# Nanobody variants against Planctomycetia TsaB

The target is TsaB, the tRNA (adenosine(37)-N6)-threonylcarbamoyltransferase complex dimerization subunit type 1, from Planctomycetia.

Target sequence: MIIWVRLSSPSMSSINFSNPRVCALRILAIETTERQGSIAISESGSLQYHHQLPADDRSAATLAPEIKAICAAYQWRLENIDRFAVTTGPGSFTGLRVGIVTTKTLGYALGKDVVGINTLDAIAIQSNHTGELEVVMDAQRNEVFSRRYLLEDGKPPTPLTDVSIIDDQIWAEQLPEGIKVTGPVLKKLQERLPSHVALENESNWAPRAESVALLAAIAEPIASPLELMPNYFRQSAAEEKHAQNKS

Starting nanobody, numbered sequentially along the chain: EVQLVESGGRLVRTGGSLRLSCAASGRILRDYTVGWFRQAPGKEREVVAAIFAVLAVTWHADFVKGRFTISRDNAKNTVYLQMNSLKPEDTAVYYCAAAELVTLDFDSYGYWGQGTQVTVSS

Modelled complex:
């Protein structure tokens, strides 16, 4: 039995938290793609903690103490964690580096599984919307990372597109009638969107480590923790855009 | 800025033991990941062992597991490498290094000691 949605919902009756294989996992999740990151732990599909990292201070001196504190508060030892999970992108270069290096190193040093989670997928699972959802993040240079999903009750988000980088004005102009839009870049872009779109609740715009933990419970661990790599997306899309402009 | 000074490297016989020390000044080593690296002539520098910041989780490379032990004395602001059952292939310059991240990646270590020579004779 795979459990992937928020744990407090009665609508989850078709997913059984009493399944020993699913409910046995202890997961520590790290989300550092935005200026304020978070960490979370889960066991048996429940147990969450949010911790915000100070802006511009994403060192081992900041993240490591918070990992120690959350483990101590719940009487966990790091050796008893089954999976370490982290967002692998898109996201800020510095934030991704801190989260991924910490996660791969702990997984490798402790001999534990690691799971990389797409940041847009983590944002998508935070929505209670049913139907199509557009998830968007800042890609700098007046561009956005975007991905479209179908959200259905009792199922993980289904990607309808690949992750793309697109000019933010072109992206906004092509949004379908009535689509729900979410993502942290909405703090910057919301007033420029067409009146025919609907915005997700602002509390769900940024990725949260609890969402990373939910996805990590059902994700396939990578073969070796040392293979955990960031996916910046940016270089591929920039190269494609550059090649299209050559003629 | 942290400054690192290694000591304790010397000539020892095969099967012998040696303890290396890495003393720090300027900053508290507990706040850093501290790694021991080694470089034999003609070889690339390789990580031997590490202790990860305030978490105090330790890691040892397979080629030294069971023989070498990294430890930290916070009161002395010093990290040690206890080396037992030494082999000629352990002959190298040993470096202490510190990183601000929880990491084993060489490129993430921004602070390095001068190195101390360990030579293991037949």
């Amino acid at each position: 039995m795979i459990i992937w949605v928020r744990l407090s919902s009665p609508s989850m009756s078709s997913i059984n938290f009493s399944n020993p294989r699913v409910c046995a996992l202890r997961i520590l999740a790290i989300e550092t793609t935005e200026r304020q990151g978070s960490i979370a732990i889960s066991e048996s599909g429940s147990l969450q903690y949010h911790h915000q990292l100070p802006a511009d201070d994403r060192s081992a001196a900041t993240l490591a103490p918070e990992i120690k504190a959350i483990c101590a508060a719940y009487q966990w030892r790091l050796e008893n964690i089954d999976r370490f999970a982290v967002t692998t992108g898109p996201g800020s270069f510095t934030g991704l580096r801190v989260g991924i290096v910490t996660t791969k190193t702990l997984g490798y040093a402790l001999g534990k599984d690691v799971v990389g989670i797409n940041t847009l997928d983590a944002i998508a699972i935070q929505s209670n919307h049913t139907g199509e959802l557009e998830v968007v993040m800042d890609a700098q240079r007046n561009e956005v990372f975007s991905r479209r999903y179908l959200l259905e009750d009792g199922k993980p988000p289904t990607p309808l597109t690949d992750v793309s980088i697109i000019d933010d004005q072109i992206w906004a102009e092509q949004l379908p009638e009535g689509i729900k839009v979410t993502g942290p870049v909405l703090k910057k872009l919301q007033e420029r969107l067409p009146s025919h779109v609907a915005l997700e609740n602002e509390s769900n715009w940024a990725p949260r480590a609890e969402s990373v933990a939910l996805l990590a419970a059902i994700a396939e661990p990578i073969a070796s923790p040392l293979e955990l790599m960031p996916n910046y997306f940016r270089q591929s899309a920039a190269e494609e855009k550059h090649a299209q402009n050559k003629s | 800025e942290v400054q690192l000074v290694e000591s304790g490297g010397r000539l020892v016989r095969t099967g012998g033991s040696l303890r290396l020390s890495c003393a720090a000044s300027g900053r508290i080593l507990r706040d850093y990941t501290v790694g021991w690296f080694r470089q034999a002539p003609g070889k690339e520098r390789e990580v031997v062992a590490a202790i990860f910041a305030v978490l105090a989780v330790t890691w040892h490379a397979d080629f030294v597991k069971g023989r070498f032990t990294i430890s930290r004395d916070n009161a002395k602001n010093t990290v040690y490498l206890q080396m037992n059952s030494l082999k000629p292939e352990d002959t190298a310059v040993y470096y202490c290094a510190a990183a601000e991240l929880v990491t084993l990646d060489f490129d993430s270590y921004g602070y390095w000691g001068q190195g101390t020579q360990v030579t293991v004779s037949s």

All structures and binding effects here are computed predictions, not measurements.

## The edge around target Ala60 and Ala64

What does changing binder Ala53 to Lys and Val54 to Ile do to predicted affinity? In CDR2, Ala53 only grazes target Ala64, while Val54 rests against target Ala64 and Pro65.

It reduces it sharply. The mutant has no reliably modelled pose, so the starting design remains the template, the best design so far on which each mutant is built. Both replacements add bulk and may crowd the target helix, but neither can be blamed alone.

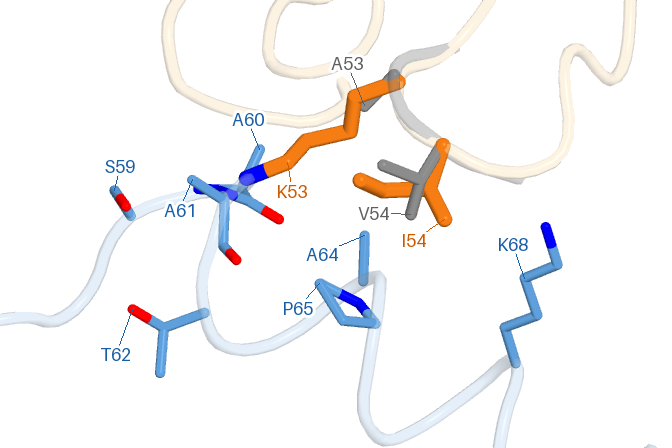
Ala53 to Lys and Val54 to Ile overlaid near target Ala64 and Pro65, with old side chains gray, new ones orange and target residues blue. Only one of the repeated predictions is pictured each time, with dashes for its possible hydrogen bonds; only those that persist from model to model count as bonds in the text.

Does changing binder Ile28 to Pro and Glu100 to Asp favour or disfavour binding? Ile28 in CDR1 has no lasting target contact, and Glu100 in CDR3 brushes target Ala60 and Ala61.

It favours predicted binding, and this mutant becomes the template. Pro28 stays off the target, while Asp100 forms a hydrogen bond between its backbone and that of target Ala60. The shorter side chain may let the loop settle closer, though proline could also help by stiffening CDR1.

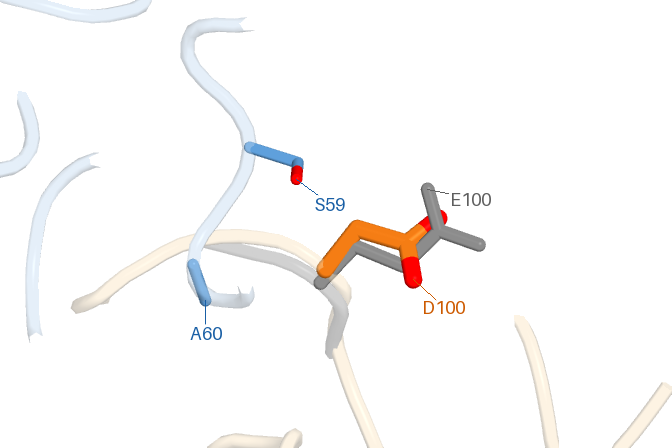
Glu100 to Asp beside target Ser59 and Ala60.

Does changing binder Val54 to Tyr and Trp59 to Ala make the association less stable? In this template's CDR2, Val54 meets target Ala64, Pro65 and Lys68, and Trp59 lies against target Tyr108 and Ala109.

Yes, the predicted association is far less stable, and the template stays. No dependable pose emerges. Tyrosine may be too large for its site, and alanine gives up a broad aromatic surface, so either could be responsible.

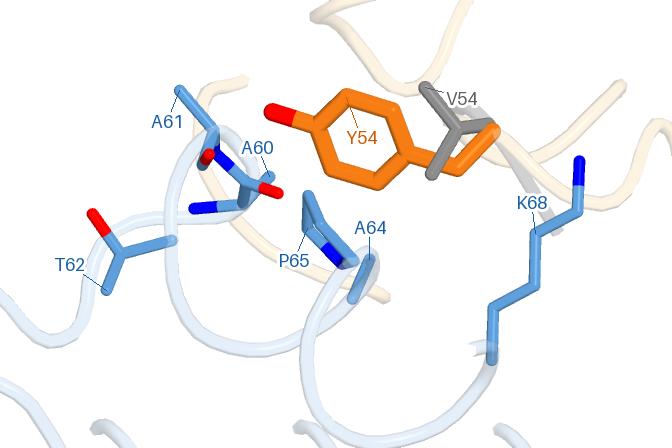
Val54 to Tyr overlaid near target Ala64, Pro65 and Lys68.

## The charge at target Arg97

Does binding drop on changing binder Ala99 to Ser and Ser108 to Asp? Within CDR3, Ala99 makes no consistent contact, and Ser108 hydrogen-bonds to target Arg97.

No, predicted binding climbs, and both replacements enter the template. Asp108 forms a salt bridge with target Arg97, while Ser99 remains out of contact. Pairing opposite charges is the likeliest reason, although the two replacements are not tested separately.

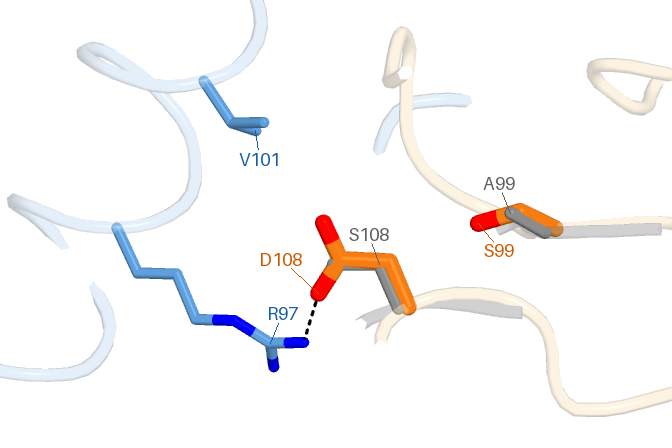
Ser108 to Asp and Ala99 to Ser, with target Arg97 and Val101.

## The patch around target Lys68 and Leu78

How does affinity respond to changing binder Leu55 to Met and Thr103 to Asn? Leu55 in CDR2 nestles among target Ala64, Ile67, Lys68, Leu78 and Leu106, while Thr103 in CDR3 skims target Val101 and Thr105.

Predicted affinity falls steeply, so the template is kept. Met55 retains the patch except for target Lys68, and Asn103 settles against target Val101. Binder Phe52 and Leu104 gain target Leu106 and Thr105 respectively, but binder Leu101 loses target Val98. Flexible methionine may fit less snugly than leucine, though these mixed shifts hardly explain so large a fall.

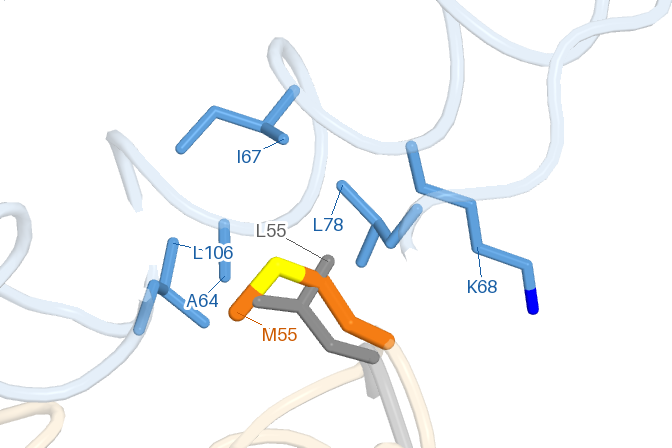
Leu55 to Met among target Ala64, Ile67, Lys68, Leu78 and Leu106.

Is binding favoured or disfavoured by changing binder Leu55 to Ile and Leu104 to Arg? Leu55 occupies that same largely hydrophobic patch, and Leu104 in CDR3 leans on target Tyr108.

It is strongly disfavoured in the prediction, and the template stands. The mutant finds no convincing placement. Isoleucine branches closer to the backbone, and arginine puts a charge at a hydrophobic contact; this pair alone cannot show which matters.

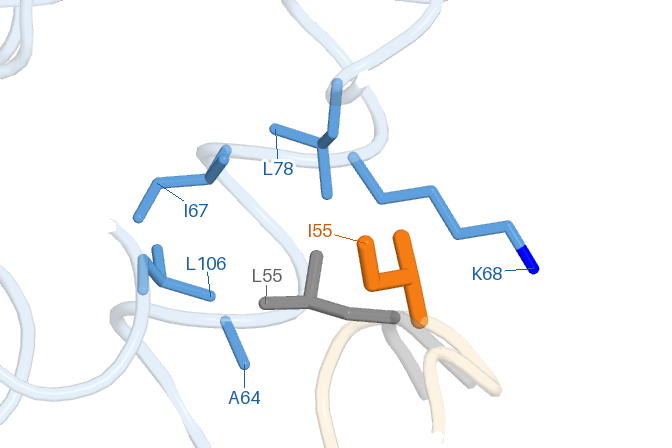
Leu55 to Ile overlaid near target Ala64, Leu78 and Leu106.

Is the association less stable after changing binder Arg30 to Tyr and Ala56 to Asp? Neither Arg30 in CDR1 nor Ala56 in CDR2 touches the target consistently.

No, the modelled association becomes more stable, making this the template. Tyr30 hydrogen-bonds to target Lys68, and Asp56 just reaches the same lysine. The hydrogen bond, the nearby negative charge or both may contribute.

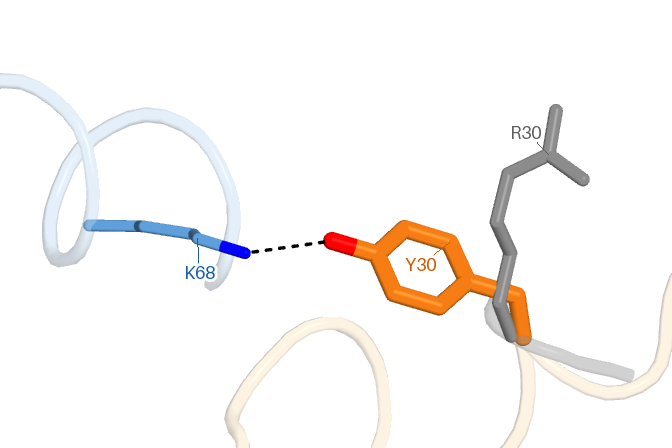
Arg30 to Tyr beside target Lys68.

Does binding fall on changing binder Asp31 to Asn and Val57 to Ala? Asp31 in CDR1 lightly touches target Ala60 and Ala61, and Val57 in CDR2 sits against target Leu110.

Yes, predicted binding drops a long way, and the template is unchanged. There is no trustworthy pose to inspect. Alanine may be too short to reach target Leu110, but losing the charge on binder Asp31 could matter too.

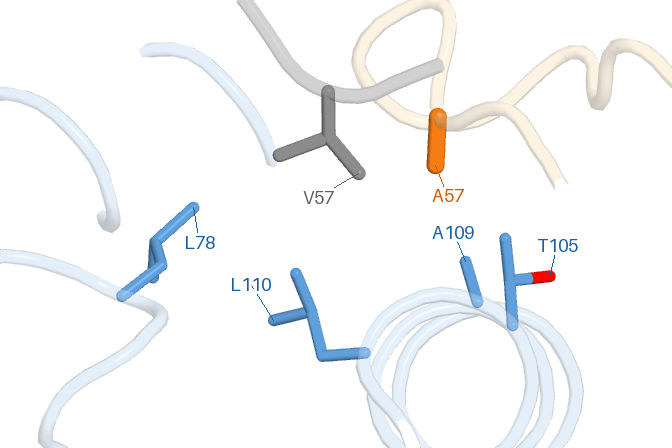
Val57 to Ala near target Leu78, Ala109 and Leu110.

What happens to affinity on changing binder Val54 to Gly and Gly110 to Asp? Val54 contacts target Ala64 and Pro65, whereas Gly110 in CDR3 has no regular target partner.

Predicted affinity is left about the same, so the template stays. Gly54 only grazes target Ala64 and Lys68, Asp110 gains no contact, and binder Leu55 loses target Lys68. The valine's packing therefore seems dispensable, and this site may tolerate shrinking better than enlargement.

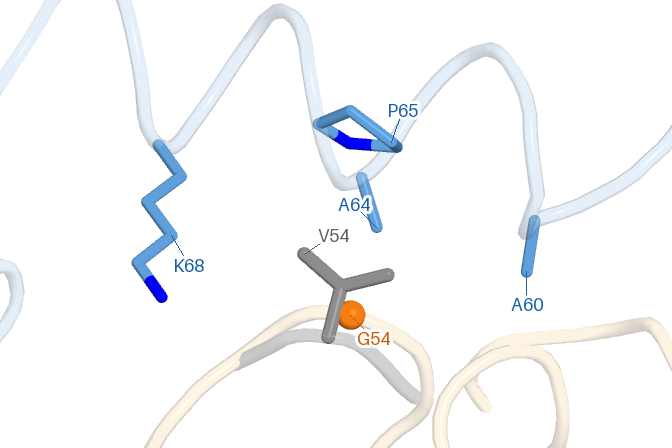
Val54 to Gly near target Ala64, Pro65 and Lys68.

## Across the target's helices

Does changing binder Leu101 to Phe and Thr103 to Ser help or hinder binding? In the current CDR3, Leu101 rests on target Val101, and Thr103 brushes target Val101 and Thr105.

It is predicted to do neither, and the template is retained. Phe101 spreads over target Arg97, Val98 and Val101, Ser103 keeps the light contacts, and binder Phe52 gains target Leu106. The wider contact brings no clear benefit, perhaps because leucine already covers the useful surface.

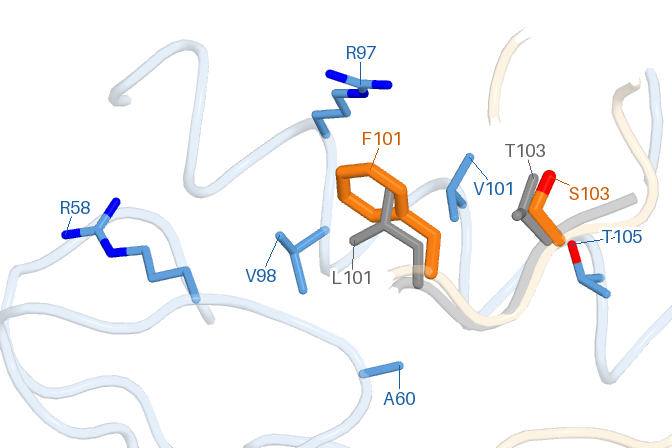
Leu101 to Phe and Thr103 to Ser, with target Arg97, Val98, Val101 and Thr105.

Does changing binder Tyr30 to His and Leu55 to Ile destabilize the association? Tyr30 hydrogen-bonds to target Lys68, and Leu55 contacts target Ala64, Lys68, Leu78 and Leu106.

No, computed stability is about the same, and the template remains. Both positions lose target Lys68, while Ile55 keeps its other partners. The tyrosine's hydrogen bond thus looks inessential. Isoleucine being tolerated here also points to binder Arg104 in the earlier Ile55 mutant, although that had a different template.

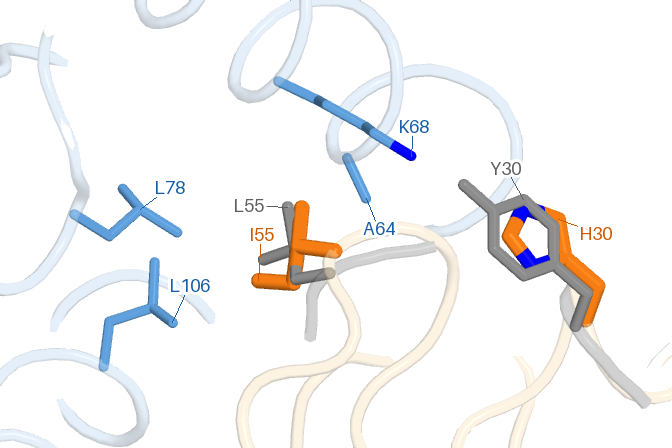
Leu55 to Ile and Tyr30 to His, with target Ala64, Lys68, Leu78 and Leu106.

Is there a drop in binding on changing binder Leu101 to Phe and Asp107 to Glu? Leu101 touches target Val101, while Asp107, also in CDR3, has no steady partner on the target.

No, predicted binding holds steady, and neither replacement is kept. Phe101 reaches target Ala60, Arg97, Val98 and Val101, and Glu107 stays uninvolved. With a different companion replacement, the larger ring again appears acceptable without being an advantage.

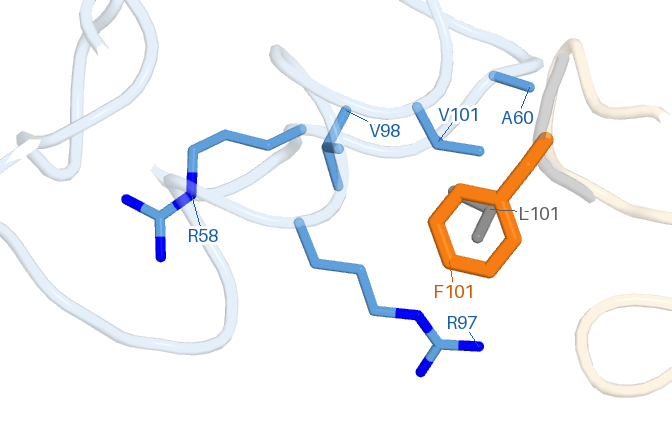
Leu101 to Phe near target Ala60, Arg97, Val98 and Val101.

What does changing binder Ala53 to Thr and Thr58 to Ile do to affinity? In CDR2, Ala53 skims target Ala60 and Ala64, and Thr58 makes no persistent contact.

It leaves predicted affinity roughly where it is, and the template stays. Neither new residue engages the target. Binder Leu101 gains target Ala60, binder Phe52 loses target Ala109, and the hydrogen bonds from binder Tyr30 and Asp100 disappear. The contacts do not explain why these losses cost so little.

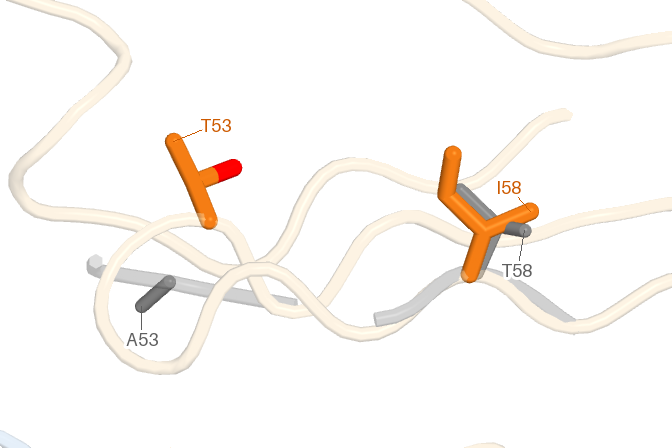
Ala53 to Thr and Thr58 to Ile, with the template laid onto the mutant's pose and no target residue close enough to draw.

## The face around target Thr105 and Tyr108

Does changing binder Phe52 to Met and Trp59 to Arg favour or disfavour binding? In CDR2, Phe52 covers target Thr105 and Ala109, and Trp59 covers target Tyr108 and Ala109.

It disfavours predicted binding, so the template is kept. Met52 retains only target Thr105. Arg59 keeps both partners and adds a hydrogen bond to target Tyr108. That bond apparently cannot make up for the lost aromatic packing, though each ring's share is unknown.

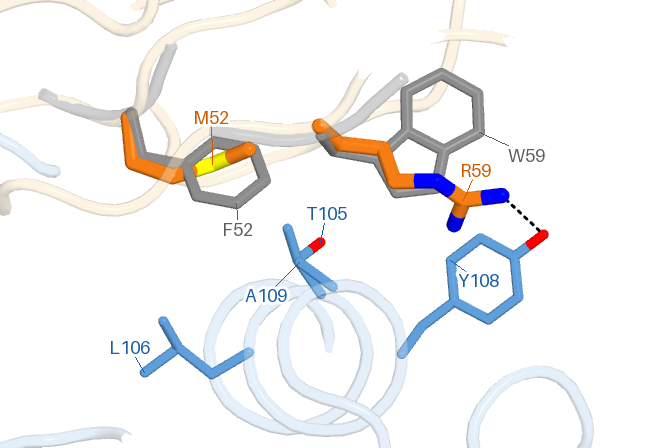
Trp59 to Arg and Phe52 to Met, with target Thr105, Tyr108 and Ala109.

Does the association weaken on changing binder Asp31 to Glu and Thr103 to Ser? Asp31 grazes target Ala60 and Ala61, and Thr103 grazes target Val101 and Thr105.

No, predicted stability is about the same, and the template stands. Glu31 brushes only target Ala61, Ser103 keeps its light contacts, and binder Phe52 gains target Leu106. These conservative replacements probably matter little because both positions are peripheral.

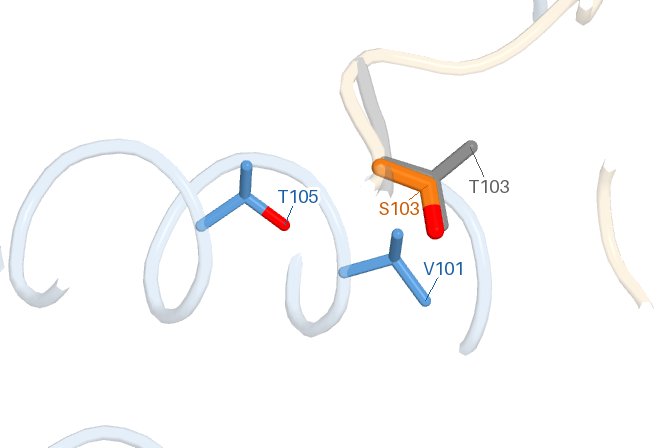
Thr103 to Ser beside target Val101 and Thr105.

## The whole interface

The best design is the last template, predicted to bind far better than the start. It carries Ile28 to Pro, Arg30 to Tyr, Ala56 to Asp, Ala99 to Ser, Glu100 to Asp and Ser108 to Asp.

Its sequence: EVQLVESGGRLVRTGGSLRLSCAASGRPLYDYTVGWFRQAPGKEREVVAAIFAVLDVTWHADFVKGRFTISRDNAKNTVYLQMNSLKPEDTAVYYCAASDLVTLDFDDYGYWGQGTQVTVSS

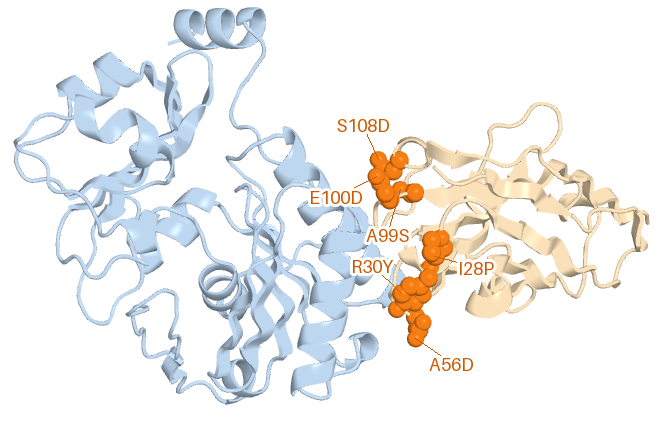
The final complex, with the target pale blue, the binder pale orange and side chains that differ from the start as orange spheres.

What does this target want from a binder? The predictions favour a hydrophobic core laid across its helices. In the binder's CDR2, that means aromatic Phe52 and Trp59 over target Thr105, Tyr108 and Ala109, leucine or isoleucine at 55 against target Leu78 and Leu106, and Val57 against target Leu110. In CDR3, Leu104 covers target Tyr108, and position 101 accepts leucine or phenylalanine. Binder Val102, never varied, lies against target Thr102, Thr105 and Leu106, with a backbone hydrogen bond to Thr105.

Around that core, the predictions favour partners for the target's positive charges: binder Asp108 for target Arg97, and binder Tyr30 with Asp56 near target Lys68. Binder Asp100 also belongs to a favoured pair, though its hydrogen bond, like that of Tyr30, appears expendable.

The predictions argue against methionine at binder position 55, arginine at 104, alanine at 57, removing the CDR2 aromatic rings, and bulky replacements at 53 and 54. Each warning rests on paired replacements, so it marks a likely cause rather than an isolated one.